Mutations in a minibinder for a Zymomonas ABC transporter related protein

The surface this binder covers, on an ABC transporter related protein from Zymomonas, consists of largely hydrophobic helical patches bordered by loops with many polar and charged side chains. The binder is a helical protein of 65 residues that meets this surface mainly through its first, third and fourth helices. None of these binders has been made or assayed, so all structures and binding effects are predictions.

Target sequence: MSAAIQLAHLSKNFGTRPVLKDINLTVPKGSLFAFLGNNGQGKSTTIRIITGLYRITSGKVTVLGQDMQKNPIPALARMGCLVDSPSLYNHMTAQEFLKIGCVVKDIPYQDIDRVLAIVNLHTEPRLKIALYSLGMRQRLALAHALLGNPELLVLDEPTNGLDPEGIKEIRELLVSLPEKTGCTVFFSSHQLEEVEKTASHLALLDQGTILFQGELEEIRAAGRSALRLDVTDVEKTFAFLSQSSYQVSHYGDHRLLVDNMTREEASALYRQLVAADIDFYQAILEKPSLEEWFSQQMATSRNKA

Starting binder: MRKEYKEVLELFSEEDVKKKKEIVEQGKTEEELEEMFKEAFRSGNPLEIGLMYALIKEREKELKQ

In silico complex, binder last:
Amino acid sequence: MSAAIQLAHLSKNFGTRPVLKDINLTVPKGSLFAFLGNNGQGKSTTIRIITGLYRITSGKVTVLGQDMQKNPIPALARMGCLVDSPSLYNHMTAQEFLKIGCVVKDIPYQDIDRVLAIVNLHTEPRLKIALYSLGMRQRLALAHALLGNPELLVLDEPTNGLDPEGIKEIRELLVSLPEKTGCTVFFSSHQLEEVEKTASHLALLDQGTILFQGELEEIRAAGRSALRLDVTDVEKTFAFLSQSSYQVSHYGDHRLLVDNMTREEASALYRQLVAADIDFYQAILEKPSLEEWFSQQMATSRNKA
Amino acid sequence: MRKEYKEVLELFSEEDVKKKKEIVEQGKTEEELEEMFKEAFRSGNPLEIGLMYALIKEREKELKQ
């Protein structure tokens, strides 16, 4: 399948300070791709490079078939971006701001009503942007990105600053866009829970390097389960399990968690508990959450130094 | 000037329009004006991009006459 975004051996320094270190990234066309990482790890720098705003130190950046370091304009005409919201909006209405985007991209003004309705800003046409909440500013920026029905959306923290209902609305919109239009959505986030509810693909960025990239389903399929045990005597059970290679920890008052378990390993553990006369009254074998998996990946990466 | 460009310019203060118009009027060739637009584009600011776009298109029409 062709890629909407391809980063090859991408490095970026500010002076002598390296920020991106040999980034290789492939964003498939039609995907809902999450670029995940904590703040300060290079997400915004990467997005500014993808959108042609920053020059690179070395490597290659291809977006919609265009080398973004040589000529970004043809790709930008076919994509929508949510990168920054400058303070210069203050005296305008949303409609006035969106007209500027329409003129630059040669889009009919009729498209303004469509995008405002999509982001639920169509009901207060005279309200000045100076009075917008952060959430309303984010929705306006998304409406601007949607002008002209682009092939690719590049979104920097698109749910940041929204209330819970606004987050749900934007999430549901983003999930629907690849299915309904075939567009590609690339978004940054530092919130694993939202990525888990939204993305088909992800890449994990830490300290300027990609620790993982791939399909969310492959992470879940590869993940080993954890066993939650409800036991009568938690300290006795913990001591028993700690004598072997089990990765056991406390998980509430009468609960233990045993990580990294297969069905076969859990079956063997149950027999061991019974043989040792250890009472348990519930055992649940579950796949780890994405958050648990990512905590493990981040701990492993930082210990490699 | 197309009606849409005029509408864009009316969204900005007279001071901002005048300052940017003086810059754009220094452009004497289409190549120079294209470089001015690329510089505005690299600002990443939709308002700057829009203002410079409208002024550059007006200037291009003047140069053809």

Each candidate adds mutations to the incumbent, the best binder so far, and is compared with it. The starting binder is the first incumbent, and mutations carry forward only when a candidate takes its place.

Q: Binder loop residue Asn45 rests on target Pro86, while Ala54 in the binder's fourth helix has no lasting target contact. What do N45D and A54N do together?

A: This candidate is expected to be a much weaker binder. It cannot be placed reliably on the target, so there are no new contacts to interpret, and neither mutation can be blamed alone.

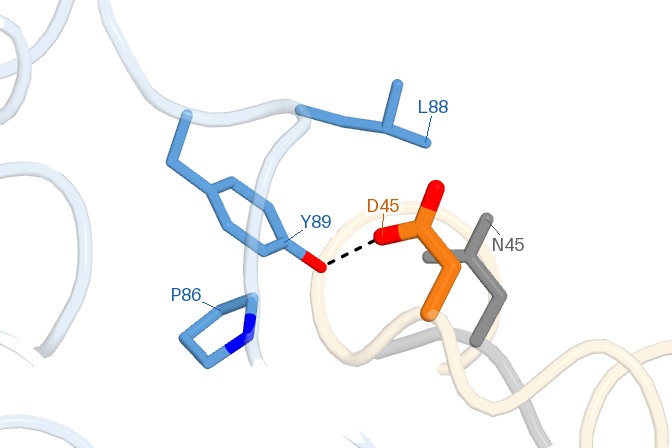
N45D near target Pro86, Leu88 and Tyr89, with the old side chain gray, the new one orange and target residues blue. Throughout, dashed lines are the polar contacts of just the one model drawn; the text counts only contacts that most of the models share.

Q: Glu4 in the binder's first helix lies against target Val103, and Arg42 in its third sits near the target's similarly charged Arg55. How does E4L with R42E fare?

A: A weaker binder is expected, and its position on the target is uncertain. Reversing a charge to relieve repulsion is chemically plausible, but the pair brings no net benefit.

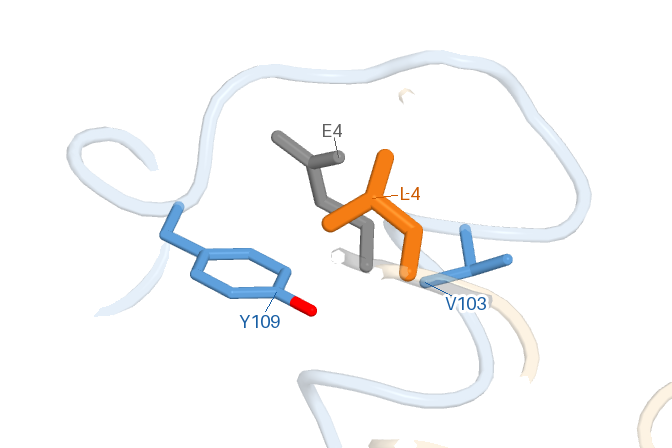
E4L beside target Val103 and Tyr109.

Q: Leu11 in the binder's first helix touches target Glu96 and Ile100 and has a backbone hydrogen bond to target His91. What follows from L11E?

A: The result is expected to be a much weaker binder, with no dependable bound arrangement. Glutamate probably sacrifices hydrophobic packing on Ile100 while bringing a negative charge close to Glu96.

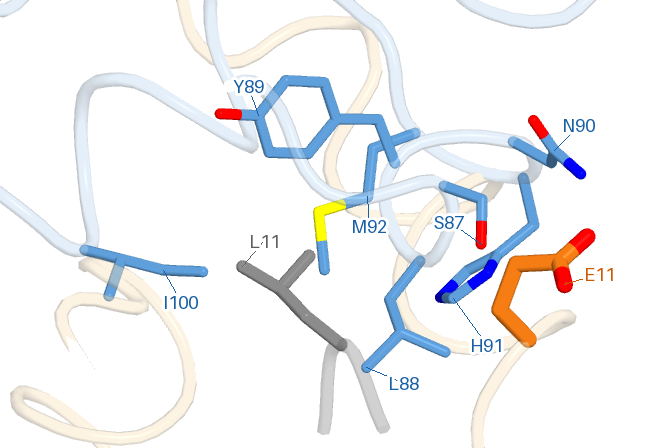
L11E overlaid on the incumbent's pose, near target Tyr89, His91, Met92 and Ile100.

Q: In the binder's third helix, Phe41 leans on target Leu76, and Arg42 lies near target Arg55. What happens with F41R and R42Y?

A: Predicted binding is about the same. Binder Arg41 only grazes target Thr51, Leu53 and Leu76, while binder Tyr42 settles against Leu53. Gains at position 42 may offset lost packing at 41, though the effects cannot be separated.

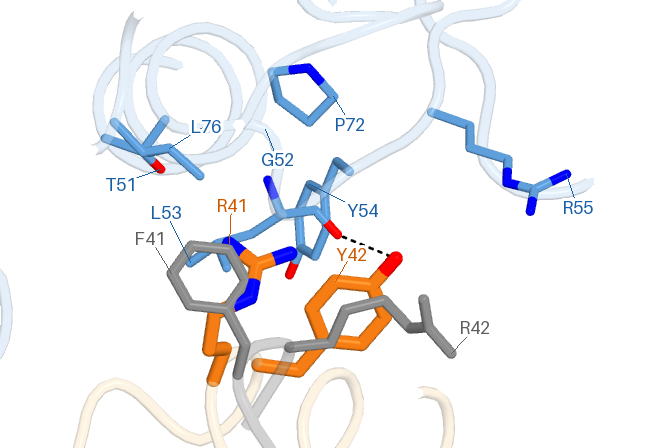
F41R and R42Y among target Thr51, Leu53, Arg55 and Leu76.

Q: Val8 in the binder's first helix contacts target Ile100 and Val103, and Phe12 in the following loop also meets Ile100. How do V8F and F12Y affect binding?

A: Together they are expected to give a much weaker binder. No trustworthy pose emerges. Both side chains grow, so crowding around Ile100 is a possible cause.

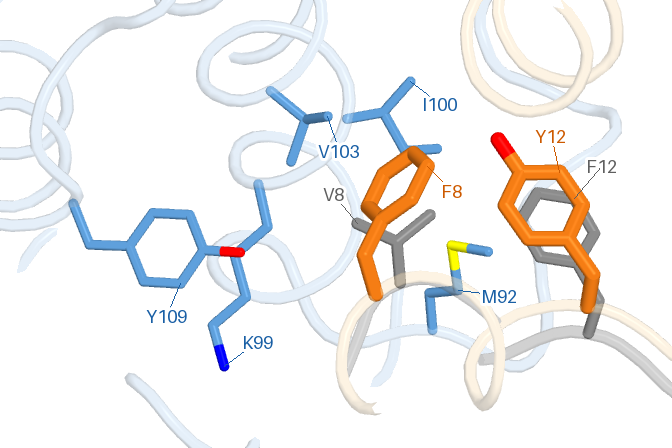
V8F and F12Y near target Met92, Ile100 and Val103.

Q: Glu7 in the binder's first helix forms a hydrogen bond with target Tyr109. What does E7Q do?

A: This is expected to be a weaker binder. Gln7 keeps the hydrogen bond, so the contacts alone do not explain the loss. A neutral amide may be a poorer partner than a carboxylate for the tyrosine hydroxyl.

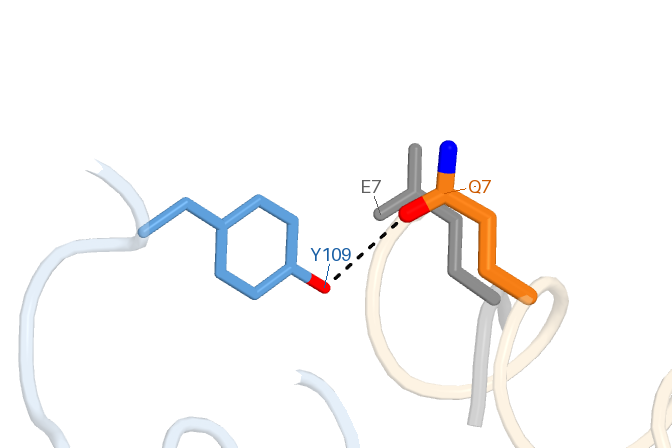
E7Q next to target Tyr109.

Q: Binder Phe41 lies against target Leu76. What comes of adding a hydroxyl with F41Y?

A: The candidate is expected to be a stronger binder and becomes the incumbent. Tyr41 keeps the Leu76 contact, reaches target Leu53 and hydrogen bonds to the backbone of target Thr51. Nearby, binder Lys38 gains a hydrogen bond to the backbone of target Lys70 and packing against target Asn71 and Ile73. The benefit may come from better seating of the third helix as a whole.

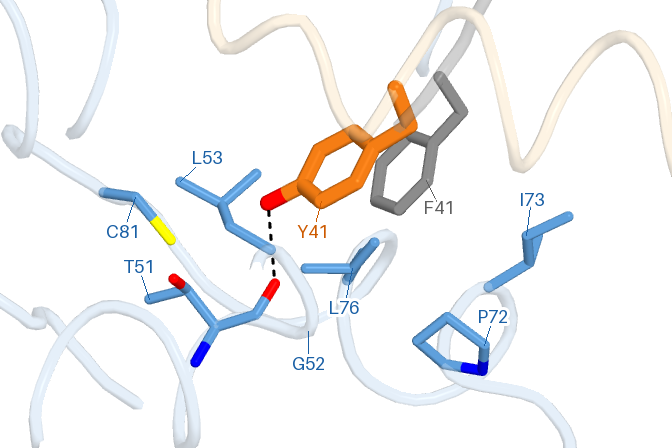
F41Y among target Thr51, Leu53, Ile73 and Leu76.

Q: Tyr53 in the binder's fourth helix covers target Val103 and Val104. How does Y53V compare?

A: Valine is expected to make a weaker binder. It reaches only Val104, and binder Lys38 loses its contacts with target Lys70 and Asn71, although binder Glu4 gains a backbone hydrogen bond to target Tyr109. The smaller side chain probably cannot span this hydrophobic patch.

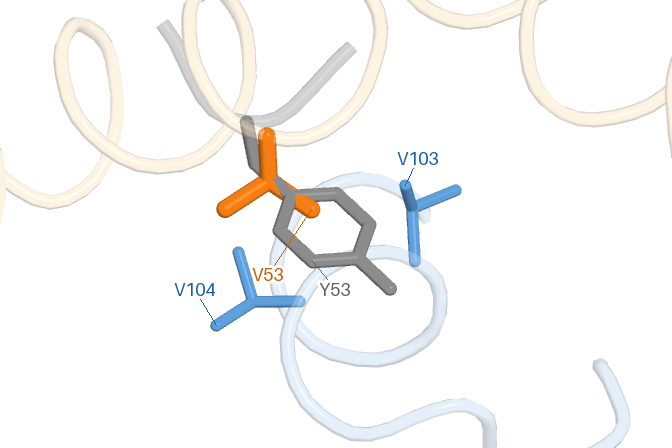
Y53V beside target Val103 and Val104.

Q: Binder Tyr41 hydrogen bonds to the backbone of target Thr51 and touches target Leu53 and Leu76. What is the effect of Y41L?

A: Binding is expected to be essentially unchanged, and the incumbent keeps tyrosine. Leu41 nestles against target Ile73 and Leu76. Binder Phe12 gains packing and Asp16 a hydrogen bond with target Tyr89, while binder Lys38 lets go of target Lys70 and Asn71. The tyrosine's hydrogen bond therefore appears replaceable by other contacts.

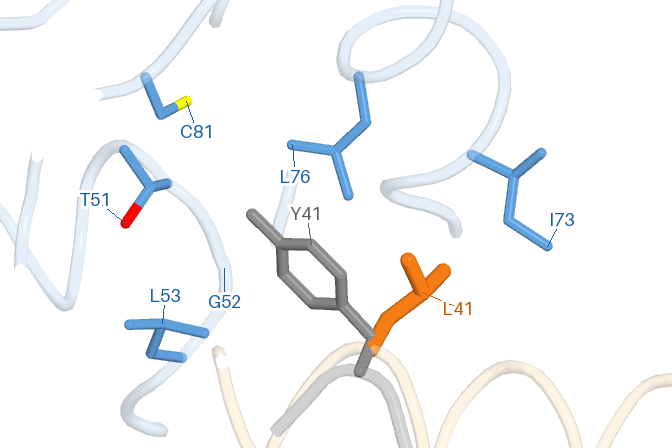
Y41L among target Thr51, Leu53, Ile73 and Leu76.

Q: Binder Lys38 engages target Lys70, Asn71 and Ile73, and binder Tyr41 engages target Thr51, Leu53 and Leu76. What do K38R and Y41S bring?

A: The pair is expected to yield a weaker binder. Neither new residue holds a stable contact, binder Phe37 leaves target Ile73, and binder Arg42 is no longer near target Arg55. The third helix seems to loosen, though either mutation could be responsible.

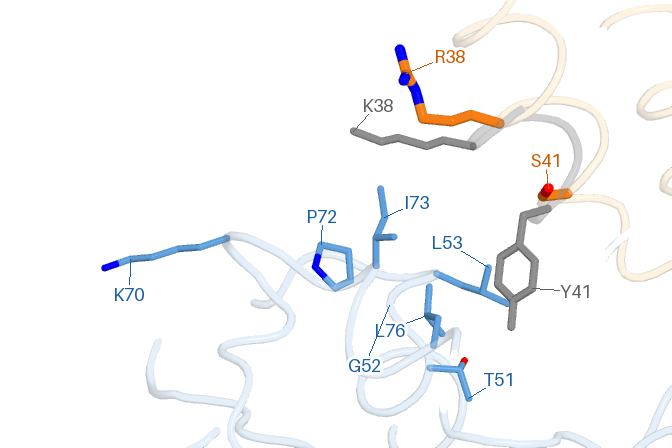
K38R and Y41S near target Thr51, Lys70, Ile73 and Leu76.

Q: Glu34 in the binder's third helix just brushes target Asn71 and Ile73. What does E34Q do?

A: No real change in binding is predicted, so the incumbent stays. Gln34 has no persistent target contact, which suggests that this peripheral position contributes little.

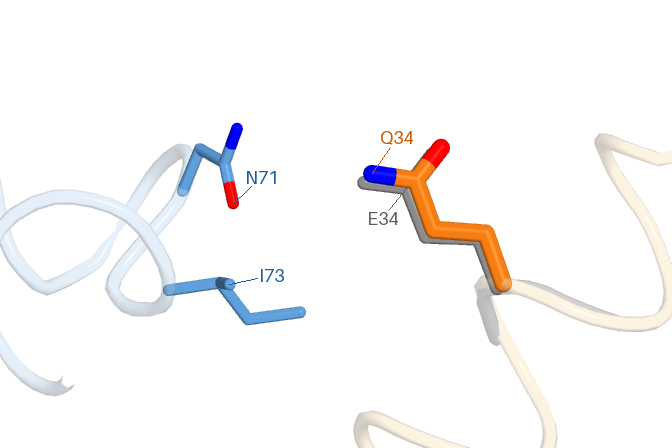
E34Q near target Asn71 and Ile73.

Q: Phe37 in the binder's third helix rests on target Ile73, and binder Asn45 now lightly touches target Ser87. How does F37L with N45D fare?

A: This candidate is expected to be a much stronger binder and takes over as incumbent, retaining F41Y. Leu37 still meets Ile73, and Asp45 still skims Ser87. Binder Tyr41 gains Ile73 while giving up target Thr51 and Leu53. Leucine may let the helix settle differently around Ile73, but the contacts hardly explain so large a gain, and neither mutation is tested alone. N45D also appears with A54N in a candidate predicted to be much weaker, so a pair's outcome is a poor guide to its parts.

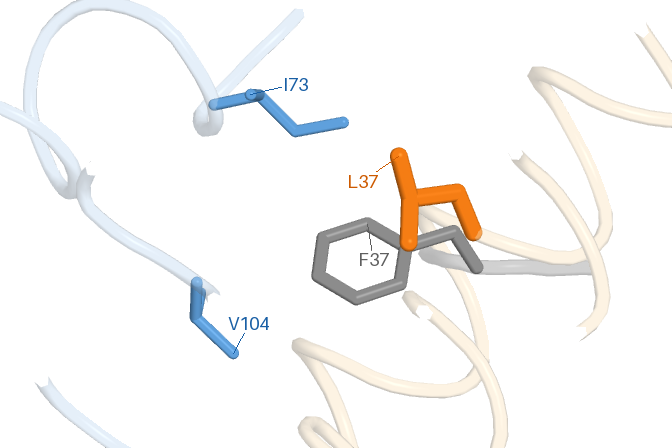
F37L with target Ile73 and Val104.

Q: Binder Glu7 hydrogen bonds to target Tyr109, and binder Leu37 contacts target Ile73. What happens with E7L and L37I?

A: A much weaker binder is expected, with no reliable placement on the target. Leucine at position 7 cannot make a side-chain hydrogen bond, and isoleucine at 37 branches closer to the backbone, which may disturb packing. Either or both could matter.

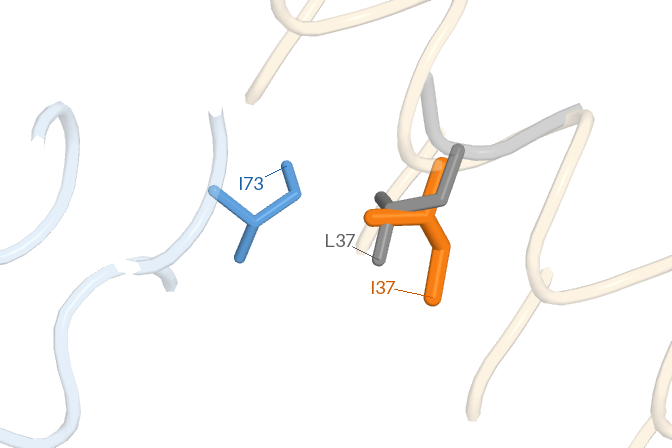
L37I beside target Ile73.

Q: Binder loop residue Phe12 sits against target Ile100. What follows from F12W?

A: Tryptophan is expected to make a much weaker binder, and the bound geometry is uncertain. As with the candidate containing F12Y, a larger ring may not fit the available space.

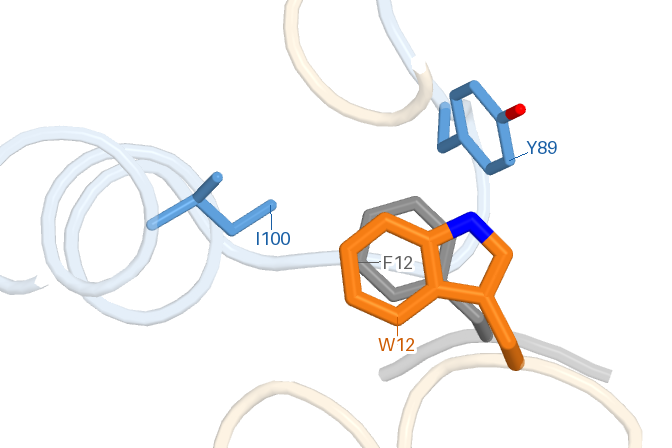
F12W near target Tyr89 and Ile100.

Q: Ile49 in the binder's fourth helix meets target Val104. How does I49M compare?

A: It is expected to be a much weaker binder. Met49 still touches Val104, but binder Glu4, Leu11 and Lys38 lose contacts with target Val103, His91 and Ile73, respectively. Binder Arg2 gains a salt bridge to target Asp106, and binder Tyr41 picks up target Thr51 and Gly52. The longer, flexible methionine may shift the whole binder into a poorer fit.

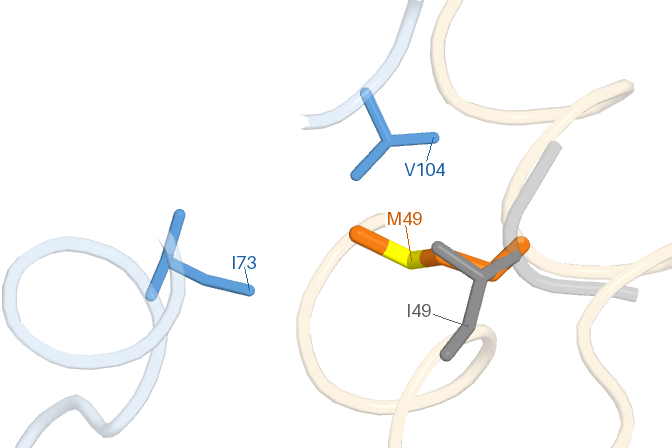
I49M with target Ile73 and Val104.

Q: Leu47 in the binder's fourth helix lies among target Tyr89, Met92 and Phe97. What is the effect of L47F?

A: The candidate is expected to be a weaker binder. Phe47 keeps those partners and adds target Ile100, and binder Phe12 gains target Met92, but binder Pro46 loses target His144. The ring may displace the start of the helix, so extra contacts need not mean a better fit.

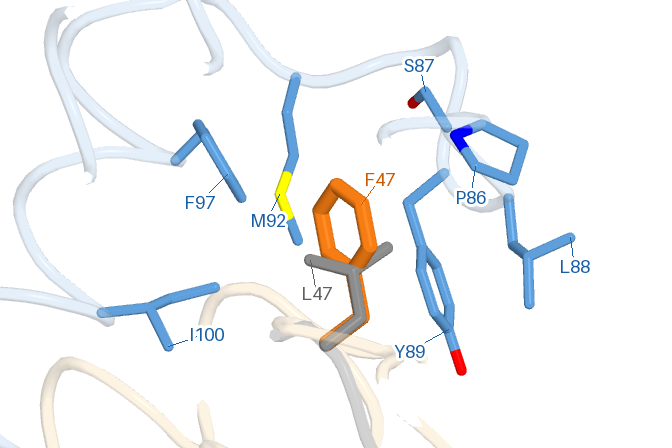
L47F among target Tyr89, Met92, Phe97 and Ile100.

Q: Binder Phe12 contacts target Ile100 from its loop. What does F12I do?

A: The expectation is a weaker binder. Ile12 makes no consistent target contact, and binder Leu47 loses target Phe97, although binder Asp45 gains a hydrogen bond to target Tyr89. Isoleucine probably lacks the reach of the phenyl ring.

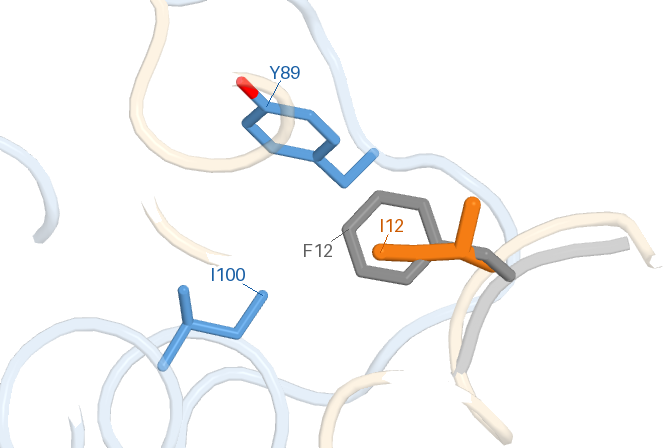
F12I near target Tyr89 and Ile100.

The best design overall carries F37L, F41Y and N45D. It is expected to be a much stronger binder than the start, and its interface is modelled with confidence.

Final binder: MRKEYKEVLELFSEEDVKKKKEIVEQGKTEEELEEMLKEAYRSGDPLEIGLMYALIKEREKELKQ

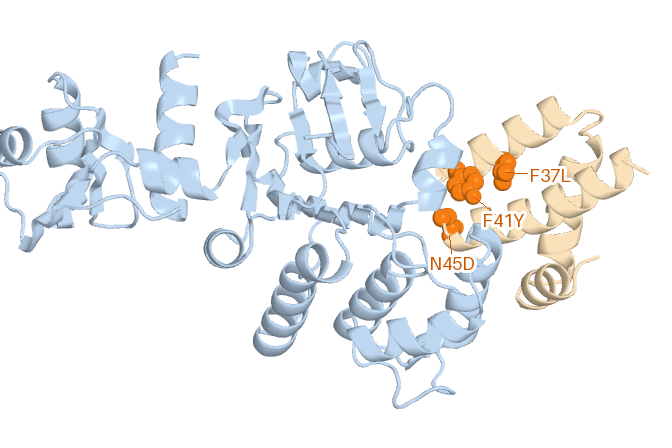
The whole final complex, with the target pale blue, the binder pale orange and the side chains changed by F37L, F41Y and N45D as orange spheres.

The predictions favor closely fitted hydrophobic side chains over the target's Ile100, Val103 and Val104. The binder supplies Val8, Leu11, Phe12, Ile49 and Tyr53, with Glu4 and Tyr5 also against Val103. Shape appears to matter: phenylalanine is preferred at 12, isoleucine at 49 and a large ring at 53. Binder Leu47 suits target Tyr89, Met92 and Phe97, with binder Pro46 against target Phe97 and His144, while glutamate at binder position 7 is the favored partner for target Tyr109.

Around target Ile73 and Leu76, the predictions favor tyrosine or leucine at binder position 41, alongside Lys38. Binder Leu37 and the loop residue Asp45 are supported only as a pair. The predictions argue against a negative charge at binder position 11, removing the carboxylate at 7, bulkier residues at 12 or 47, methionine at 49, and smaller side chains at 12 or 53.